Biochemist: The target is an SMI1/KNR4 family protein from Chromobacteriaceae: MTIKAFGQATPSQVLSLENAINAPLPADYKDFLLKTNGAELHNALINPENLNEEIALDVLFGFQSDENLDILFWLNEYKDEIPERSLLIGSDPGSNLILMIPHGEDQGLYYWDHTHFFSDSSEENGNTYYICDSFQSLLEVIS

The starting design is a 79-residue minibinder: PSEVVIEKVDKVLKYHSDLIDFLGISDEDVEKFRQELLEKYGDDEKVKHKDIHKDFIEFLAKQLGPEKLKKKLVKYKQN

Where do they meet?

Structural biologist: Binder helix 1 lies by target Glu67, Asn68 and Ser95. Helix 3 covers the target's aromatic Phe73, Trp74 and Tyr78, while helix 4 reaches target Pro93, Phe117 and the acidic Glu53 and Asp58. All structures and binding effects here are inferred by computation, not observed.

Biochemist: Edits always name binder residues, and their contact partners are the target's. What about the first trial: Lys50 to His, Lys54 to Thr and Pro66 to Trp?

Structural biologist: Lys50 forms a salt bridge with Glu81, Lys54 touches Thr115, and Pro66 grazes Phe117. The variant is predicted to bind worse. Thr54 keeps its contact and Trp66 rests on Phe117, but His50 trades the bridge for a hydrogen bond, perhaps giving up useful charge attraction.

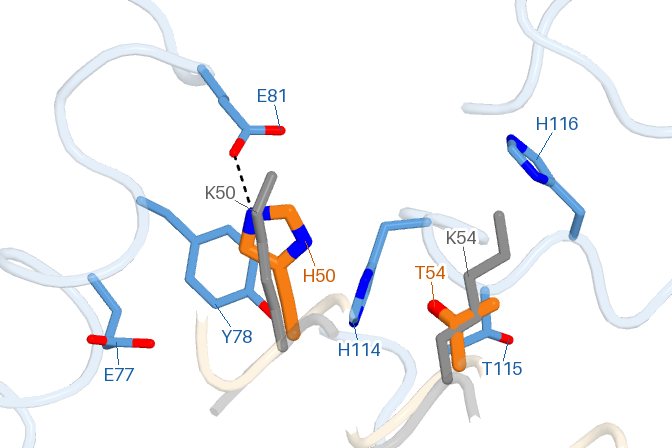
Lys50 to His and Lys54 to Thr near target Glu81 and Thr115, with old side chains gray, new ones orange and target residues blue. Each close-up shows one of several predicted models, with close polar atoms joined by dashes; the text goes by what most predictions agree on, which may be fewer bonds.

Biochemist: And Lys11 to Thr, His49 to Phe, His53 to Arg and Pro66 to Lys?

Structural biologist: Lys11 pairs with Glu67, His49 meets Phe73 and Glu77, and His53 contacts Trp74 and Ser95. This is predicted to bind better and becomes the current lead. Thr11 makes a backbone hydrogen bond with Asn68, Arg53 bonds to Tyr78, and Lys66 to Phe117's backbone, while Phe49 stays against Phe73. Any of these could contribute.

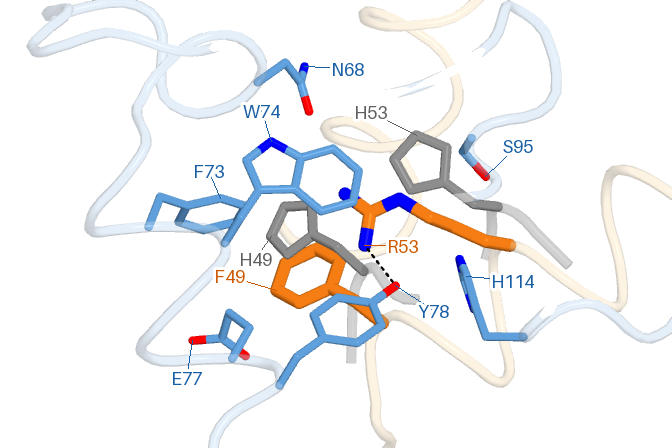
His53 to Arg and His49 to Phe near target Phe73, Trp74 and Tyr78.

Biochemist: What about Lys48 to Tyr, Leu73 to Val and Lys77 to Gln?

Structural biologist: The first two only brush the target, whereas Lys77 bridges to Asp58 and bonds to the Leu41 and Asn43 backbones. The set is predicted to be very damaging. Gln77 still bonds to the target backbone but has no charge for Asp58, a plausible cause.

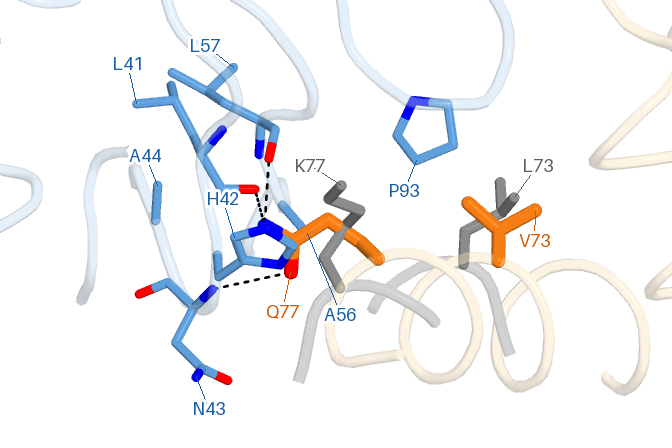
Lys77 to Gln and Leu73 to Val near target Leu41, Asn43 and Pro93.

Biochemist: Tyr15 to Gln, Phe49 to Leu, Ile57 to Tyr and Lys77 to Leu?

Structural biologist: Their partners include Trp74, Phe73, Phe117 and Asp58, respectively. This is predicted to destabilize the complex greatly. The binder cannot be placed reliably, so contacts offer no explanation.

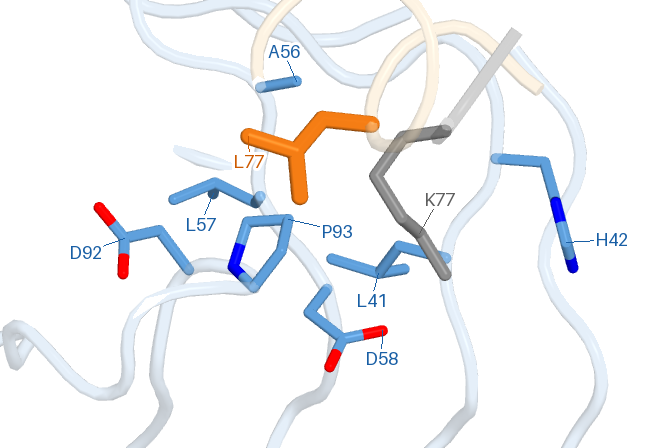
Lys77 to Leu, overlaid on the earlier pose, near target Leu41 and Asp58.

Biochemist: How about Tyr15 to Ile, His16 to Thr and Lys54 to Thr?

Structural biologist: Tyr15 lies against Asn68, Trp74 and Ser95 and bonds to Ser91; His16 bonds to Pro93's backbone; Lys54 touches Thr115. The variant is predicted to bind worse. Ile15 retains only Asn68 and Thr16 has no lasting contact, suggesting that smaller side chains underfill this patch.

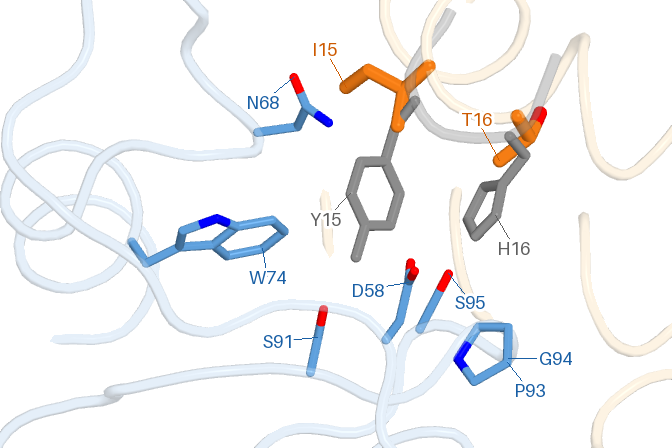
Tyr15 to Ile and His16 to Thr near target Asn68, Trp74 and Pro93.

Biochemist: Phe49 to Leu with Lys77 to Glu?

Structural biologist: Phe49 rests on Phe73 and Glu77, and Lys77 pairs with Asp58. Together the edits are predicted to be highly damaging. Leu49 keeps only Phe73, and the binder's new glutamate sits close to Asp58, probably turning attraction into repulsion.

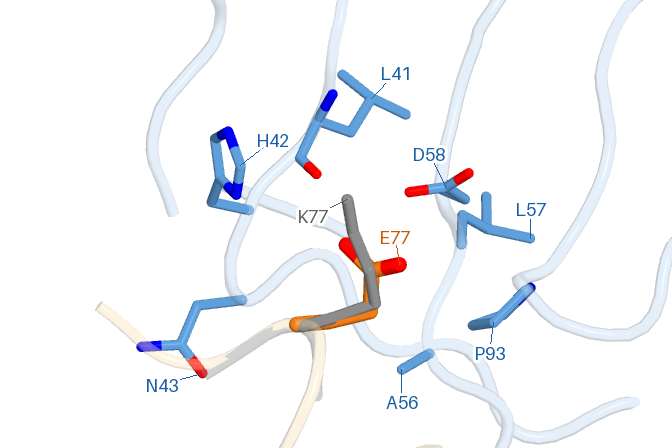
Lys77 to Glu near target Asn43 and Asp58.

Biochemist: What of Arg53 to Ser, Lys54 to Ser and Tyr76 to Trp?

Structural biologist: Arg53 contacts Trp74, Tyr78 and His114, Lys54 meets Thr115, and Tyr76 meets Pro93. This design is predicted to bind far worse. No dependable arrangement emerges, leaving the cause open.

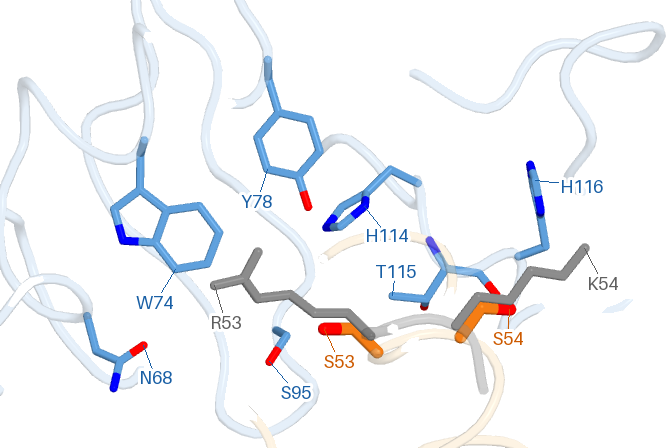
Arg53 to Ser and Lys54 to Ser near target Trp74, Tyr78 and Thr115.

Biochemist: And Tyr15 to Phe, Ile57 to Phe and Lys70 to Arg?

Structural biologist: Tyr15 bonds to Ser91, Ile57 sits against Gly94, Thr115 and Phe117, and Lys70 pairs with Glu53. The combination is predicted to destabilize the complex severely. Arg70 preserves its bridge, but Phe15 loses the bond and Phe57 keeps only Gly94. Binder His16 and Arg53 also lose hydrogen bonds, so the rigid ring at 57 may shift the fit.

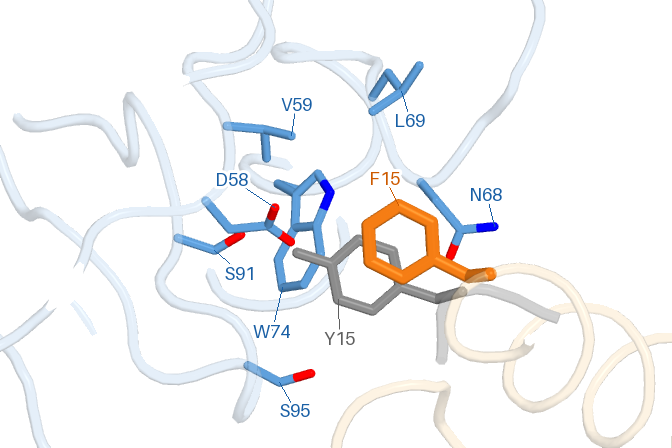
Tyr15 to Phe near target Asn68, Leu69 and Ser91.

Biochemist: What of Ile57 to Met with Gln78 to Leu?

Structural biologist: Ile57 has those same three partners, and Gln78 skims Asn43. The pair is predicted to stabilize the complex, and both edits join the current lead. Met57 keeps all three contacts, Leu78 settles against Asn43, and binder Val74 gains Ala56. Flexible methionine and the added packing may both improve the fit.

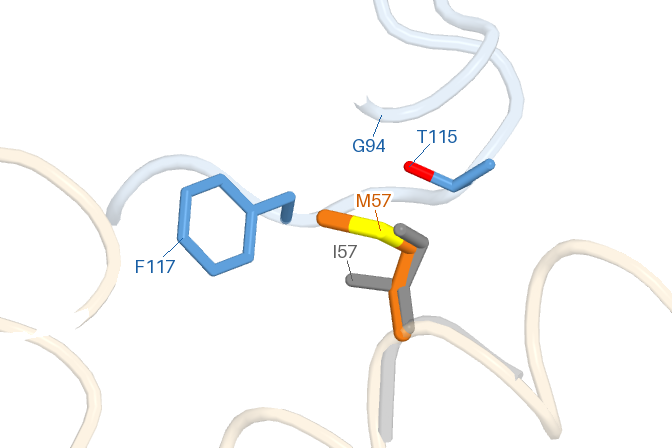
Ile57 to Met near target Gly94, Thr115 and Phe117.

Biochemist: Tyr15 to Phe, Arg53 to Leu, Met57 to Trp and Leu78 to Lys?

Structural biologist: Tyr15 and Arg53 bond to Ser91 and Tyr78, respectively; Met57 touches Gly94 and Leu78 touches Asn43. The result is predicted to bind worse. Trp57 adds a bond to Gly94's backbone, but both earlier bonds vanish and Lys78 hardly reaches Asn43. Those losses may outweigh the gain.

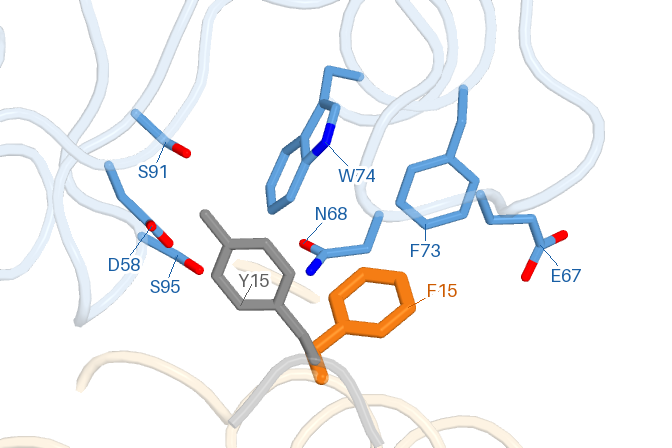
Tyr15 to Phe near target Glu67, Phe73 and Trp74.

Biochemist: How does the trial of Phe49 to Leu, Arg53 to His, Met57 to Ile and Leu78 to Gln fare?

Structural biologist: The existing residues touch Phe73, Tyr78, Thr115 and Asn43, respectively. It is predicted to be very damaging. Leu49 retains Phe73, but His53 bonds to Ser95 instead of Tyr78, Ile57 misses Thr115, and Gln78 only skims Asn43. Three edits undo parts of earlier gains, and the costs probably accumulate.

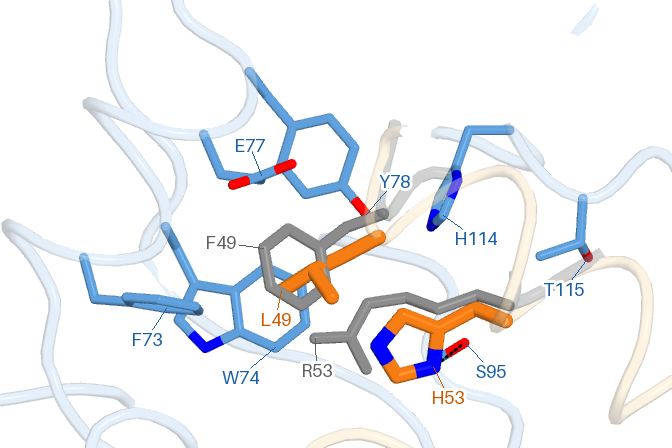
Arg53 to His and Phe49 to Leu near target Phe73, Tyr78 and Ser95.

Biochemist: Leu19 to Glu with Phe49 to Ala?

Structural biologist: Leu19 leans on Pro93, and Phe49 on Phe73 and Glu77. This variant is predicted to bind much worse. Ala49 loses Phe73, while Glu19 sets a charge against proline's nonpolar ring. Both plausibly weaken hydrophobic packing.

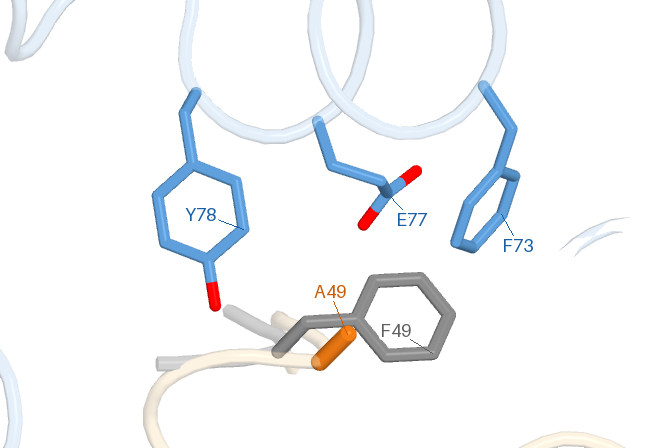
Phe49 to Ala near target Phe73, Glu77 and Tyr78.

Biochemist: And Thr11 to Leu, Lys14 to Asn, Leu19 to Trp and Lys54 to Gln?

Structural biologist: Thr11 bonds with Asn68, which Lys14 grazes; Leu19 meets Pro93 and Lys54 meets Thr115. These edits are predicted to destabilize the complex greatly. Leu11 and Trp19 add packing, but Gln54 loosens, and binder Arg53, Val74 and Lys77 lose contacts. The extra bulk may displace the binder.

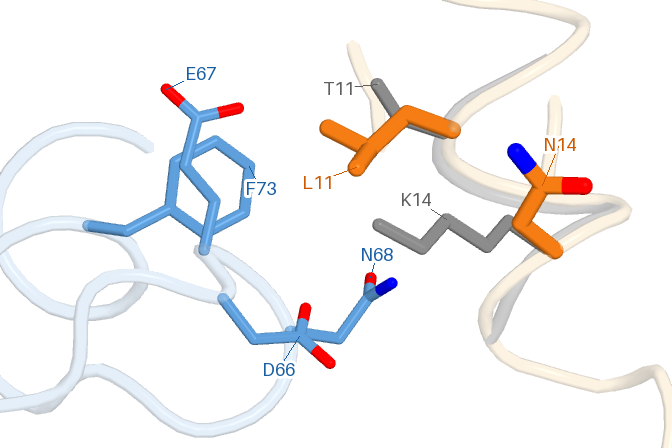
Thr11 to Leu and Lys14 to Asn near target Asp66, Asn68 and Phe73.

Biochemist: What about Asp10 to Asn, Thr11 to Lys and Lys71 to Gly?

Structural biologist: Only Thr11 has a steady partner, Asn68. The set is predicted to be damaging. Lys11 swaps that bond for a bridge to Glu67. The contacts give no clear reason, though glycine could loosen helix 4.

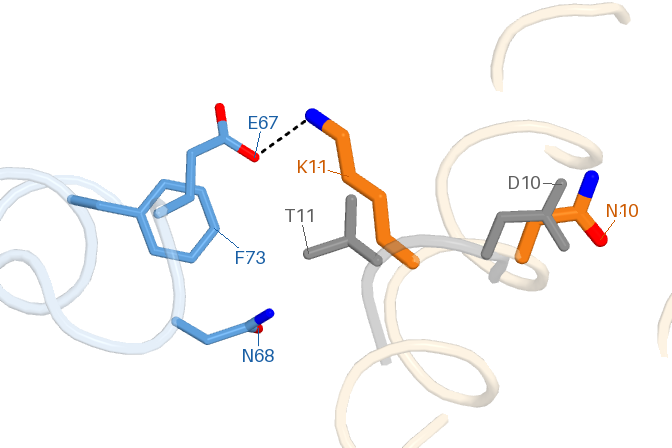
Thr11 to Lys and Asp10 to Asn near target Glu67 and Asn68.

Biochemist: Tyr15 to Ile, Phe49 to Trp, Lys54 to Arg and Leu69 to Lys?

Structural biologist: These touch Trp74, Phe73, Thr115 and Phe117, respectively. The design is predicted to bind far worse. Its placement is too uncertain to blame any particular contact.

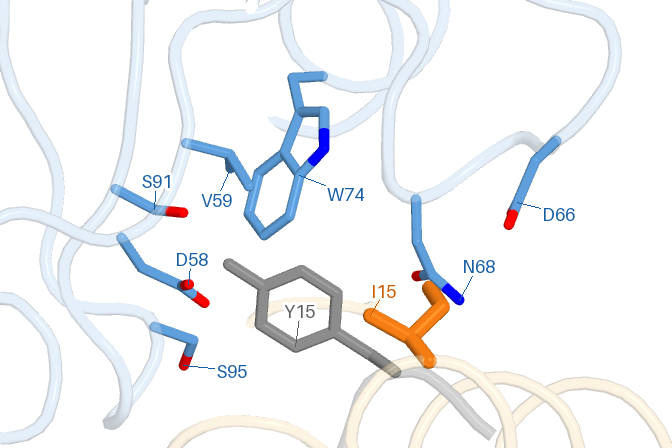
Tyr15 to Ile near target Asn68, Trp74 and Ser95.

Biochemist: How about Tyr15 to Gln, Met57 to Phe and Lys77 to Leu?

Structural biologist: Tyr15 meets Trp74, Met57 meets Phe117, and Lys77 now bridges to both Glu40 and Asp58. This is predicted to be severely damaging. There is no trustworthy pose, although leucine's inability to form salt bridges may matter.

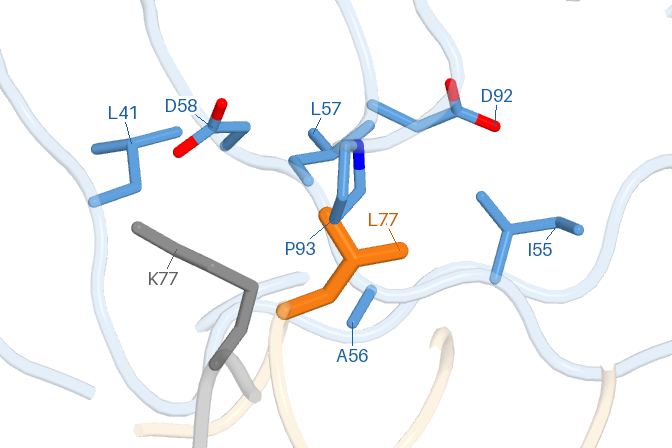
Lys77 to Leu, overlaid on the earlier pose, near target Ala56 and Asp58.

Biochemist: And Tyr15 to Phe, Lys50 to Arg and Lys66 to Glu?

Structural biologist: Tyr15 bonds to Ser91, Lys50 bridges to Glu81 and Glu123, and Lys66 bonds to Phe117's backbone. The combination is predicted to be advantageous and becomes the current lead. Both hydrogen bonds go, but Phe15 adds Val59, Arg50 adds His114 while keeping its bridges, and binder Leu78 gains Leu45. Packing may compensate. Since Phe15 also appears in poorer variants, its own effect is unresolved.

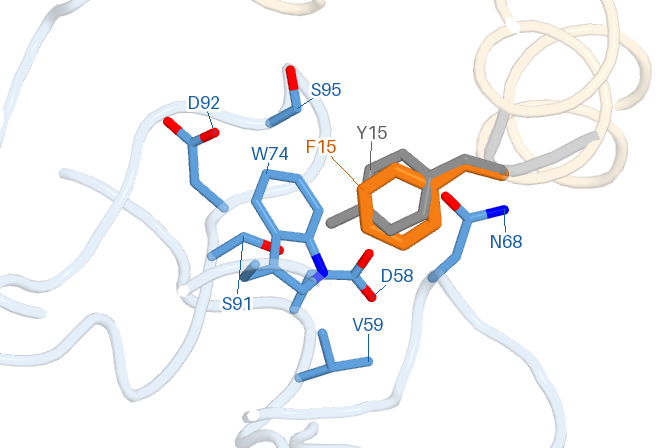
Tyr15 to Phe near target Val59, Trp74 and Ser91.

Biochemist: Phe49 to Gln with Arg50 to Glu?

Structural biologist: Phe49 covers Phe73, Glu77 and Tyr78, and Arg50 pairs with Glu81 and Glu123. The edits are predicted to destabilize the complex. Gln49 keeps the same neighbors, but Glu50 faces those acids with a like charge, so repulsion probably contributes.

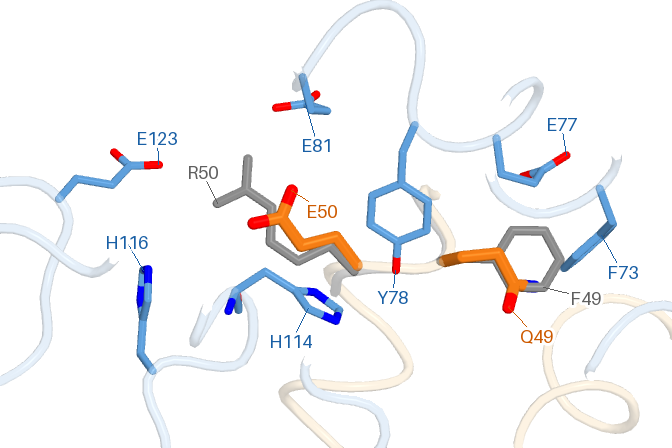
Arg50 to Glu and Phe49 to Gln near target Phe73, Glu81 and Glu123.

Biochemist: What about Phe49 to Tyr with Lys77 to Ile?

Structural biologist: Phe49 occupies that same patch, and Lys77 engages Glu40 and Asp58. This variant is predicted to bind much worse. It has no reliable pose, but losing the positive charge is a reason consistent with every replacement of Lys77.

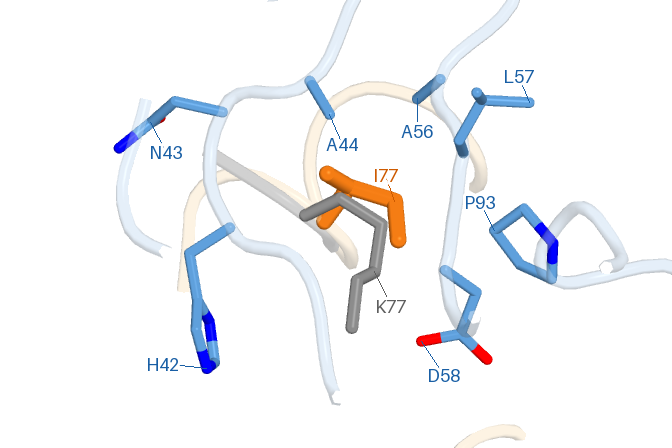
Lys77 to Ile near target Asn43, Asp58 and Pro93.

Biochemist: Which design comes out best overall?

Structural biologist: The current lead, carrying Thr11, Phe15, Phe49, Arg50, Arg53, Met57, Glu66 and Leu78. It is predicted to bind far better than the start, with a confidently modelled interface.

Its sequence is: PSEVVIEKVDTVLKFHSDLIDFLGISDEDVEKFRQELLEKYGDDEKVKFRDIRKDFMEFLAKQLGEEKLKKKLVKYKLN

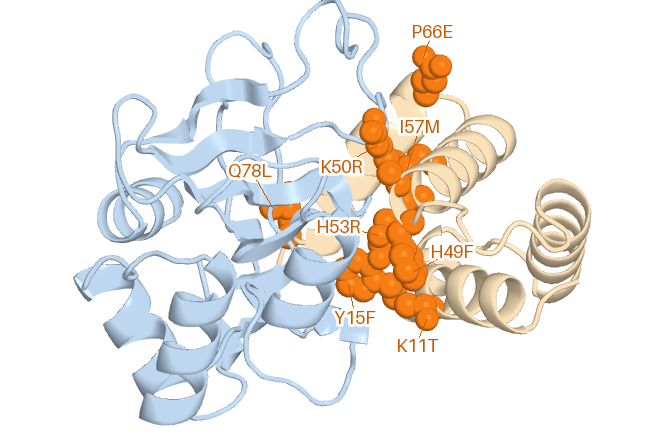
The final complex, with the target pale blue, the binder pale orange and side chains that differ from the start as orange spheres.

Biochemist: So what does this target want from a binder?

Structural biologist: The predictions favor positive side chains facing its acids: binder Lys77 at Glu40 and Asp58, Arg50 at Glu81 and Glu123, and Lys70 at Glu53. They favor aromatic rings at binder positions 15 and 49, against Trp74 and Phe73, with Arg53 bonding to Tyr78. Nonpolar packing comes from flexible Met57 by Gly94 and Phe117, Leu19 on Pro93, and Leu78 by Asn43 and Leu45, while binder Thr11 and His16 supply hydrogen bonds.

Because the edits come in groups, each preference is an inference. Still, the predictions argue against replacing Lys77, putting acids at binder positions 19 or 50, shrinking the rings at 15 or 49, and placing a bulky aromatic at 57.